# Mutating a minibinder against the exodeoxyribonuclease 7 small subunit

The target is the exodeoxyribonuclease 7 small subunit from Microbacteriaceae: MDTVAQTSAPDVADLSYEQARDELIGVVTELEQGASTLERSLALWERGEALAGRCEEWLLGAKERLEKARRGSEADA

The starting design is a 68-residue minibinder: SVEELIKAAAATAKRLIKILEEEGDDPDFMELLYLVYVLLGKAMRYSGIKDPEARRIYEEARKKLFGQ

Co-folded model of the target and the binder:
Amino acid sequence: MDTVAQTSAPDVADLSYEQARDELIGVVTELEQGASTLERSLALWERGEALAGRCEEWLLGAKERLEKARRGSEADA
Amino acid sequence: SVEELIKAAAATAKRLIKILEEEGDDPDFMELLYLVYVLLGKAMRYSGIKDPEARRIYEEARKKLFGQ
């Protein structure tokens, strides 16, 4: 059976910052409830770590661009 | 593996703590630190894996988040 793979959640690279952040909140909320099976908890941890990395990349990139703009303006280069 | 996840989450938390120390308590970075803190704590507690650096970072994150 030739199924084109939709066998897992979307890659975090395909998510916007807001989507990644919202999904990460959901992952954390589910883990805090403590009712997940072992298999579910492992998947949630793995996904959550990837989502956090995605969010961090966006936030750092945004702050770096703002800092460069601020420094350039201040330096009157 | 869970050990790799613990190390990754701890590394992310460590970077976020440094950013907050340098930039102040930016709400976006604080929120992300909280979310990573929960992931890290749950992974360590569930797995029983003892990683001294990850525990140190976890305690630092707790202090940053809750002012203790």

The site is a helical surface of the target, where nonpolar residues such as Leu24, Ile25, Val28, Trp45, Leu59 and Leu60 lie among the acidic Glu32, Glu49 and Glu56 and the basic Arg21 and Lys63. The binder meets it with helices 1 and 2. All structures and binding effects here are computed, not measured. Each step mutates the reference, meaning the best design so far, and is compared with it.

1. With phenylalanine 29 changed to asparagine, the variant is predicted to bind far less strongly than the reference. In binder helix 2, Phe29 rests against the target's Leu59. The variant cannot be placed on the target with confidence, so its contacts are unknown, but a small polar amide is probably a poor substitute for a ring covering a leucine. Phe29 stays.

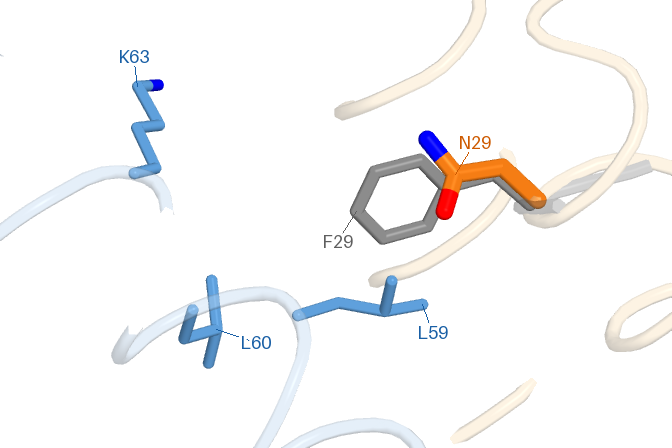
Phenylalanine 29 to asparagine, with the old side chain in gray, the new one in orange and the target's Leu59, Leu60 and Lys63 in blue. Dashes in these pictures mark polar contacts in a single prediction; a bond that most other predictions lack is treated as absent in the text.

2. The sequence containing aspartate 28 to valine and leucine 35 to glutamate is expected to bind much more loosely. Both sit in helix 2, where Asp28 touches target Leu59 and Leu35 nestles against target Leu24, Ile25 and Val28. No reliable complex emerges for the variant. Placing a charge on that nonpolar patch is a plausible cause, though the mutations are not tested separately. Neither is kept.

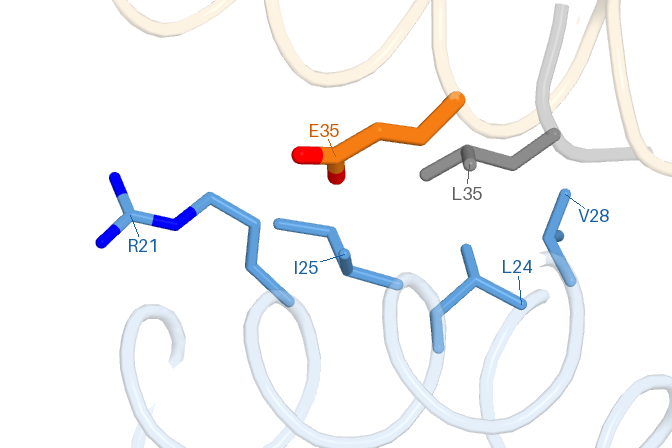
Leucine 35 to glutamate, beside target Arg21, Leu24, Ile25 and Val28.

3. Following mutation of leucine 5 to isoleucine, predicted affinity is about unchanged. Either side chain reaches from helix 1 to the target's Trp45 and Glu46. The two have the same size and nonpolar character, and the different branching seems to matter little. The reference keeps Leu5.

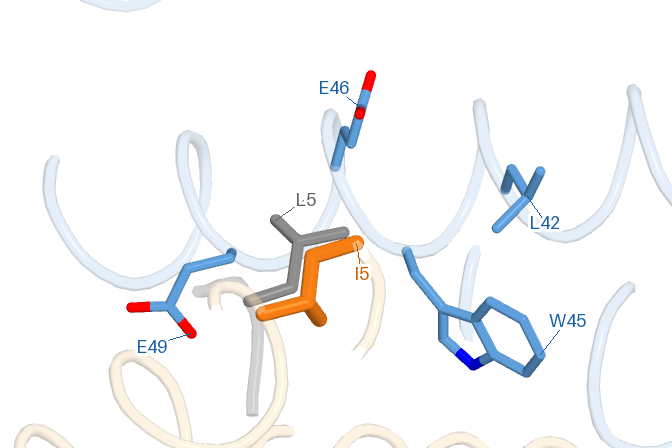
Leucine 5 to isoleucine, with target Leu42, Trp45, Glu46 and Glu49.

4. For glutamate 23 to aspartate, the prediction is enhanced binding. Glu23, in helix 1, lies against the target's Lys63, whereas the shorter Asp23 forms a salt bridge with it. The charge is the same, so the gain may come from how the carboxylate meets the lysine in this model. Asp23 enters the reference.

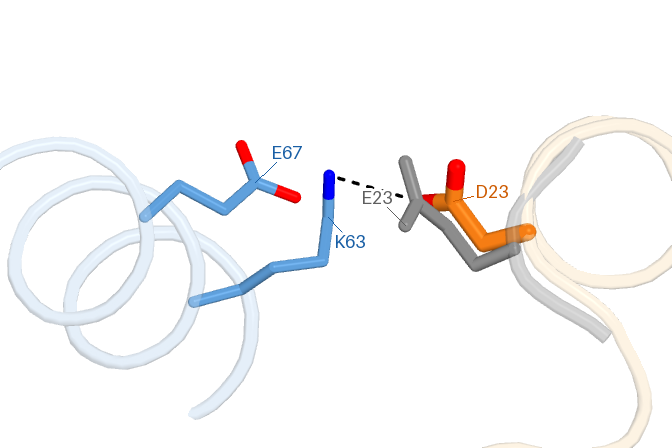
Glutamate 23 to aspartate, near target Lys63 and Glu67.

5. Set against the reference, alanine 9 to isoleucine with arginine 45 to glutamate is computed to bind more strongly. In helix 1, Ala9 only grazes the target's Glu49, while the larger Ile9 packs against it. Binder position 45, in helix 2, makes no lasting target contact as either residue. Added packing is the visible change, but the charge reversal could also suit this acidic target, so neither takes sole credit. Both are carried forward.

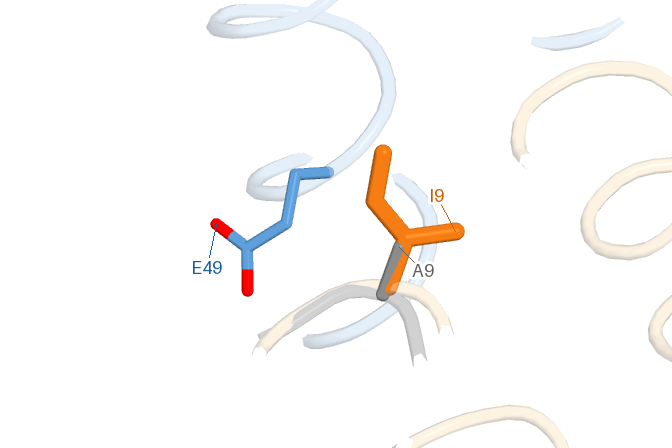
Alanine 9 to isoleucine, next to target Glu49.

6. With isoleucine 19 changed to methionine and aspartate 23 to arginine, the variant is predicted to bind less strongly. In helix 1, Met19 keeps the contact that Ile19 makes with target Leu60. Arg23 still touches target Lys63, but replaces the salt bridge with a close approach of positive charges. Repulsion is the likelier explanation, although methionine may contribute. The reference is unchanged.

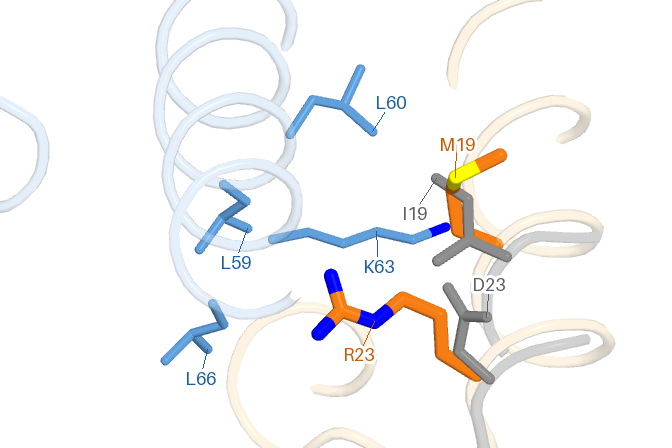
Isoleucine 19 to methionine and aspartate 23 to arginine, with target Leu59, Leu60, Lys63 and Leu66.

7. The sequence containing threonine 12 to arginine is modelled as binding about as tightly as the reference. From helix 1, Thr12 scarcely reaches target Ala52 and Glu56. Arg12 forms salt bridges with target Glu49 and Glu56 and lies over Ala52 and Gly53. Elsewhere, binder Leu32 gains contact with target Leu59, while binder Asp23 comes near the like-charged target Glu67. The cost of ordering and desolvating an arginine may cancel its new interactions. Thr12 stays.

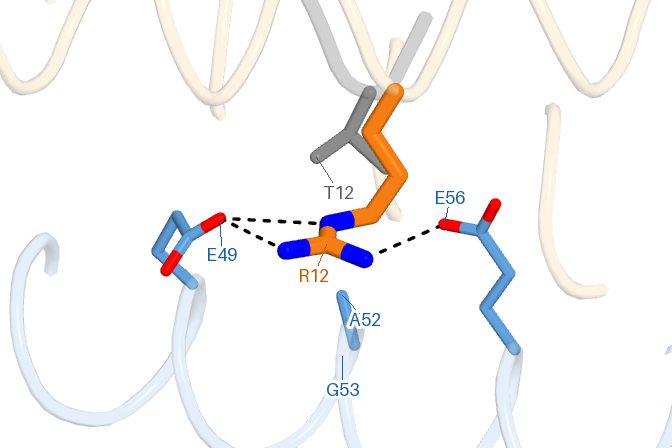
Threonine 12 to arginine, facing target Glu49, Ala52, Gly53 and Glu56.

8. Following leucine 5 to phenylalanine and leucine 35 to arginine, predicted affinity falls steeply. The binder adopts a different pose. Its residue 5 moves from target Trp45, Glu46 and Glu49 to Leu38, Ser41 and Trp45. Arg35 retains target Val28 but leaves Leu24 and Ile25, instead making a hydrogen bond to Thr29 and a salt bridge with Glu32. These polar contacts may be poor compensation for leucine's packing, though the bulkier Phe5 could also drive the shift. Both are dropped.

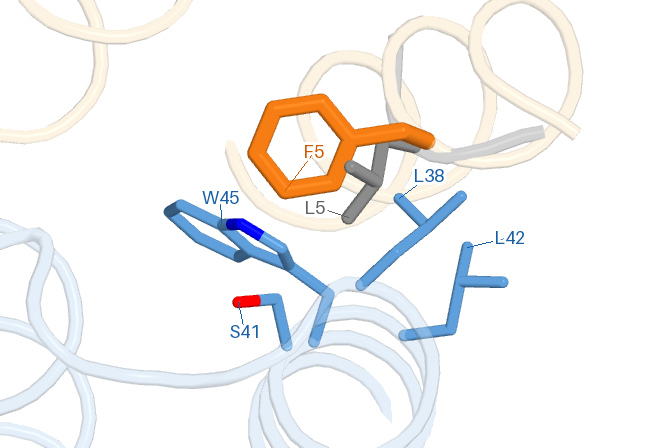
Leucine 5 to phenylalanine, with the old binder laid onto the new pose beside target Leu38, Ser41, Leu42 and Trp45.

9. For arginine 15 to tyrosine, the prediction is greatly reduced binding. Arg15, in helix 1, forms a salt bridge with target Glu56. Tyr15 lies against Glu56 and Leu60 but offers no positive charge, and binder Tyr46 also loses contact with target Leu38. The charge pair appears to be worth much more than the ring's packing, and Arg15 is retained.

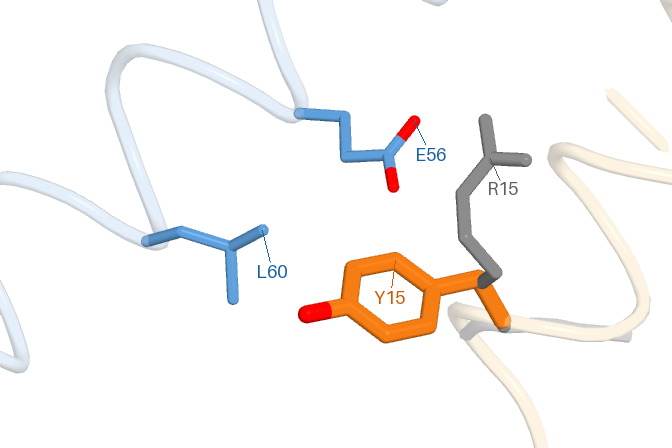
Arginine 15 to tyrosine, beside target Glu56 and Leu60.

10. Compared with the reference, tyrosine 46 to glutamine gives stronger computed binding. In helix 2, Tyr46 touches target Leu38 and Trp45. Gln46 keeps only Trp45, but binder Val2 and Ser47 now settle against that tryptophan too. Removing the bulky ring may let neighboring residues close in around it. Gln46 joins the reference.

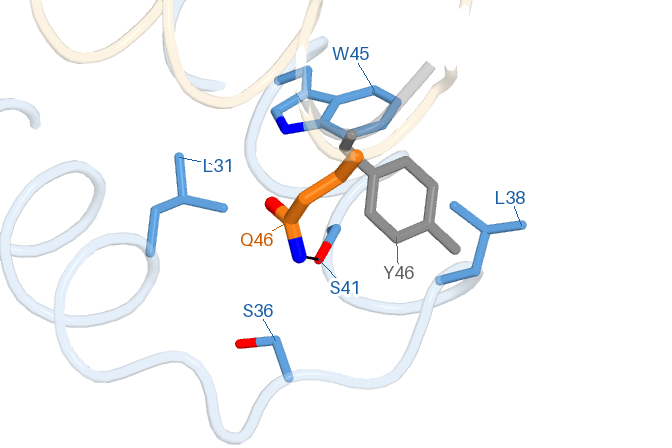
Tyrosine 46 to glutamine, among target Leu31, Ser36, Leu38, Ser41 and Trp45.

11. With glutamine 46 changed to aspartate, the variant is predicted to bind about as strongly as the reference. Asp46 still meets target Trp45, although binder Lys42 loses its packing against target Glu32. This fits the idea that position 46 accepts various polar side chains smaller than tyrosine. Gln46 stays.

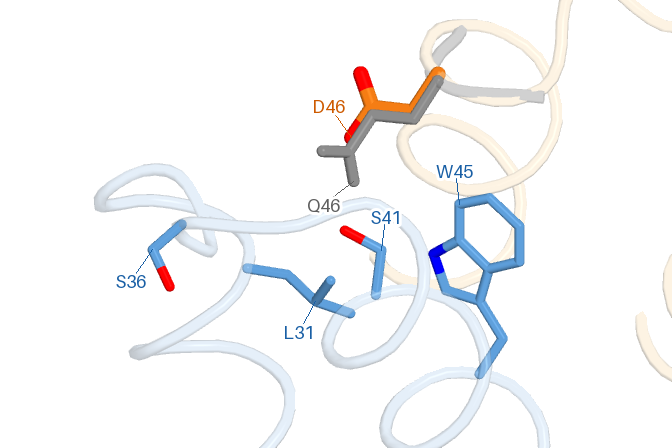
Glutamine 46 to aspartate, with target Leu31, Ser36, Ser41 and Trp45.

12. The sequence containing threonine 12 to histidine is expected to bind with much the same tightness. Where Thr12 only brushes target Ala52 and Glu56, His12 packs against Glu49 and Ala52 and hydrogen bonds to Glu49, including its backbone, and to Glu56. These bonds may simply replace ones the groups already make with water. Histidine is not adopted.

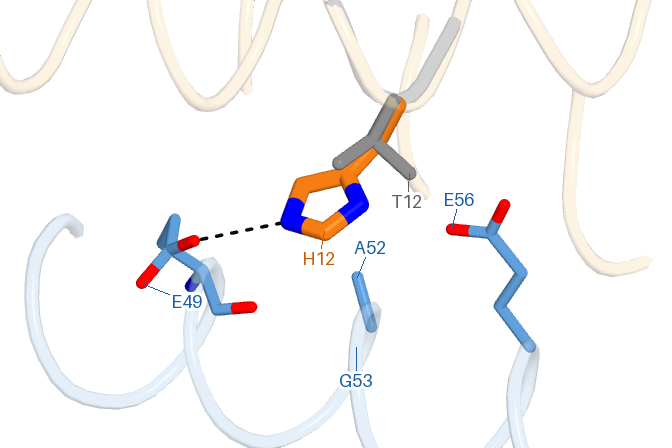
Threonine 12 to histidine, facing target Glu49, Ala52, Gly53 and Glu56.

13. Following threonine 12 to arginine, now in a reference carrying Gln46, predicted affinity is roughly maintained. Arg12 again replaces threonine's glancing contacts with salt bridges to target Glu49 and Glu56 and packing against Ala52 and Gly53. The like-charge approach of step 7 does not appear, so it is unlikely to have masked a gain there. The contacts alone do not explain the lack of benefit, and Thr12 remains.

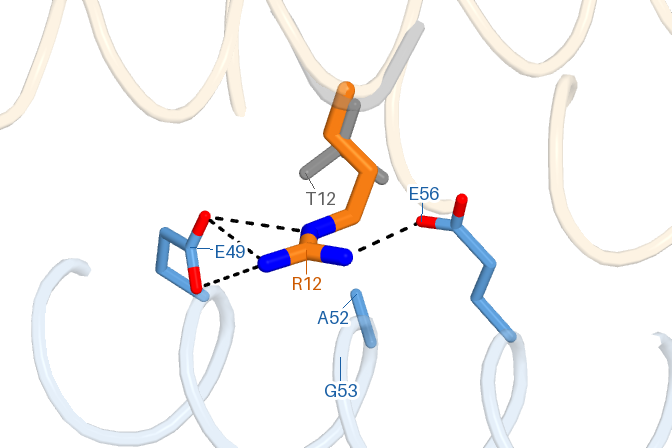
Threonine 12 to arginine in the Gln46 design, with target Glu49, Ala52, Gly53 and Glu56.

14. For phenylalanine 29 to valine with glutamate 31 to valine, the prediction is reduced binding. Phe29 covers target Leu59 and Leu60 in this reference, while Val29 hardly reaches Leu59. Also in helix 2, Val31 gives up the packing and salt bridge that Glu31 makes with target Arg21. Binder Asp23 loses its packing against target Lys63 as well. Either mutation could be responsible, though the lost ring echoes step 1. Neither is kept.

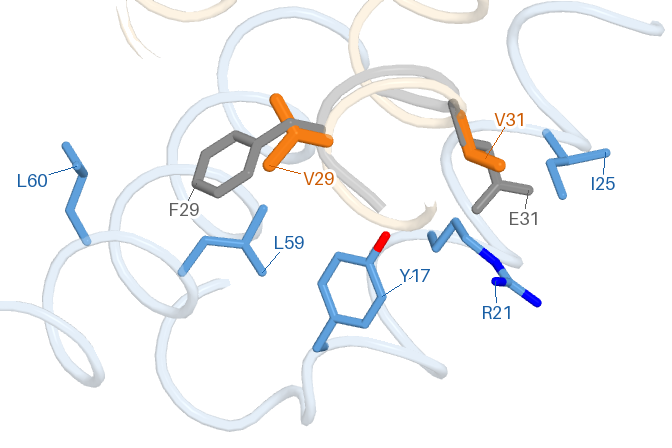
Phenylalanine 29 to valine and glutamate 31 to valine, with target Tyr17, Arg21, Ile25, Leu59 and Leu60.

15. Against the reference, glutamate 31 to glutamine with valine 38 to phenylalanine is computed to be about equivalent. Gln31 loses the salt bridge and only skims target Tyr17, Arg21 and Ile25. Further along helix 2, Phe38 contacts target Val28 and Glu32 as valine does, while binder Lys42 slips off Glu32. The bridge to Arg21 may be dispensable, which would point to position 29 in step 14, unless Phe38 offsets its loss. The reference stands.

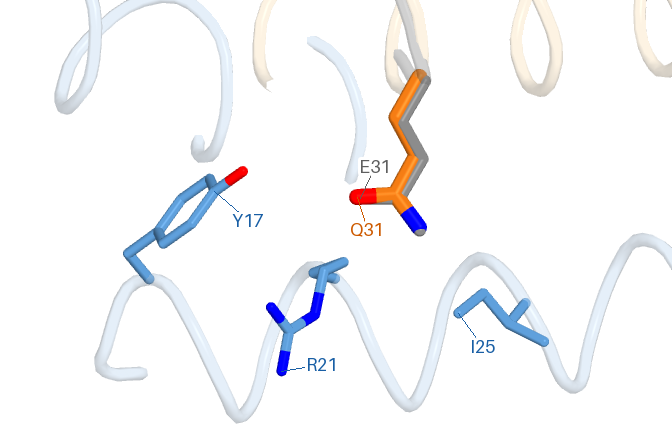
Glutamate 31 to glutamine, near target Tyr17, Arg21 and Ile25.

16. Alanine 8 to glutamate with glutamine 46 to glutamate probably makes no real difference to predicted affinity. In helix 1, Glu8 keeps alanine's contact with target Glu49 but brings like charges together. Glu46 stays on target Trp45 and adds a hydrogen bond to Ser41, and binder Leu32 gains contact with target Leu59. These effects may cancel, or each may be small. Neither mutation is carried forward.

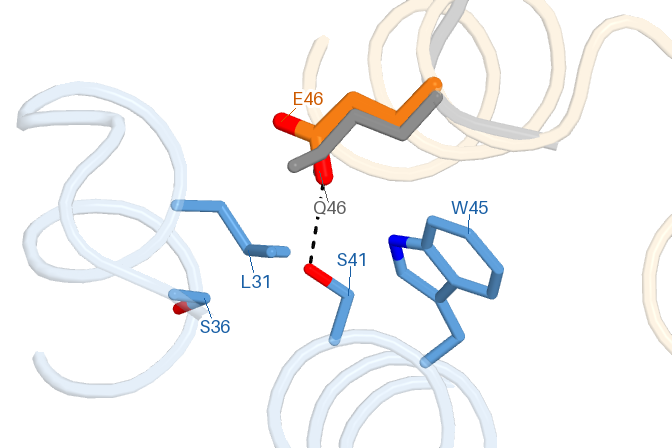
Glutamine 46 to glutamate, with target Leu31, Ser36, Ser41 and Trp45.

17. With aspartate 23 changed back to glutamate, the variant is predicted to bind about as strongly as the reference. Here both acids pack against target Lys63 and form a salt bridge with it, a bridge that Glu23 lacks in the starting design. Read alongside step 4, this suggests that making the charge pair matters more than side-chain length. Asp23 stays.

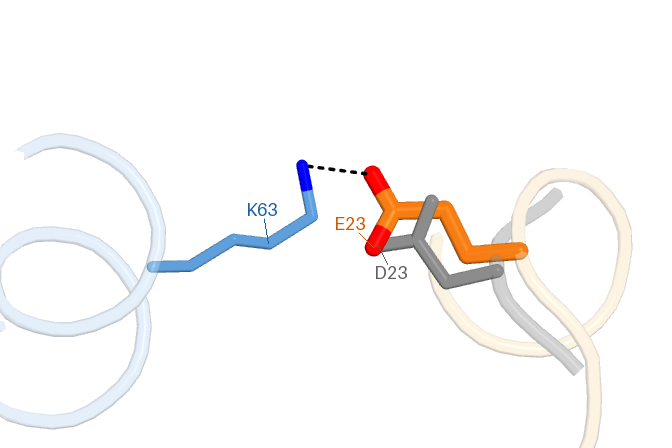
Aspartate 23 to glutamate, next to target Lys63.

18. The sequence containing serine 47 to arginine is modelled as binding more loosely. Ser47, in helix 2, sits against target Trp45. Arg47 keeps that contact and reaches target Leu38, but binder Val2 loses its hold on Trp45. As with Tyr46, a large side chain here may prevent a close fit around the tryptophan. Ser47 is retained.

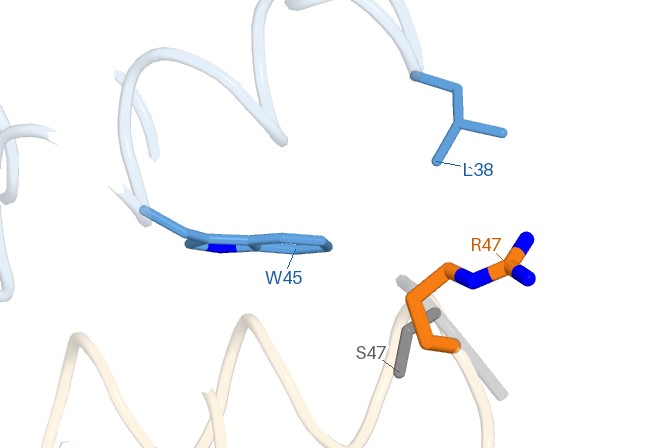
Serine 47 to arginine, beside target Leu38 and Trp45.

19. Following aspartate 28 to asparagine, predicted affinity is essentially maintained. The two similarly shaped side chains both lean on target Leu59, so the negative charge seems unimportant at this helix 2 position. The reference keeps Asp28.

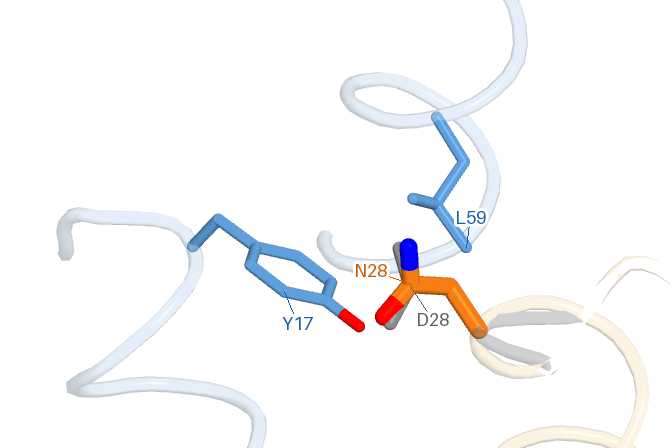
Aspartate 28 to asparagine, with target Tyr17 and Leu59.

The best design of the series carries alanine 9 to isoleucine, glutamate 23 to aspartate, arginine 45 to glutamate and tyrosine 46 to glutamine. It ranks far above the start in predicted binding, and its interface is modelled with confidence.

Its sequence is: SVEELIKAIAATAKRLIKILEEDGDDPDFMELLYLVYVLLGKAMEQSGIKDPEARRIYEEARKKLFGQ

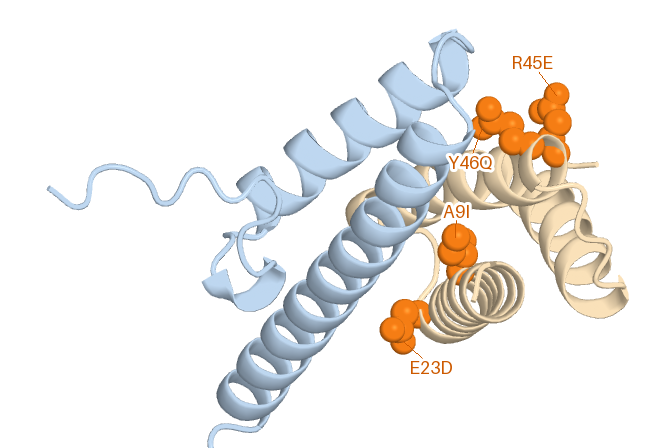
The whole final complex, with the target in pale blue, the binder in pale orange and the side chains that differ from the start as orange spheres.

Against this target, the predictions favor a binder that covers the nonpolar patches with nonpolar side chains: an aromatic Phe29 over target Leu59 and Leu60, Leu35 over target Leu24, Ile25 and Val28, and leucine or isoleucine at position 5 against target Trp45. The case for Leu35 rests on paired mutations, as does that for Ile9 against target Glu49, which is favored together with binder Glu45.

They also favor particular charge pairs, above all binder Arg15 with target Glu56, along with an acid at position 23 that can bridge to target Lys63. Around target Trp45 they prefer modest polar side chains, with glutamine, aspartate or glutamate at binder position 46 and serine at 47. Extra polar contacts from position 12 bring no predicted gain, and position 28 does as well with asparagine as with aspartate.

In the binder, the predictions argue against giving up the Phe29 ring or the Arg15 charge, and against bulky residues at 46 or 47. Less certainly, because these mutations come in pairs, they also disfavor a charge at position 35 and a positive residue at position 23.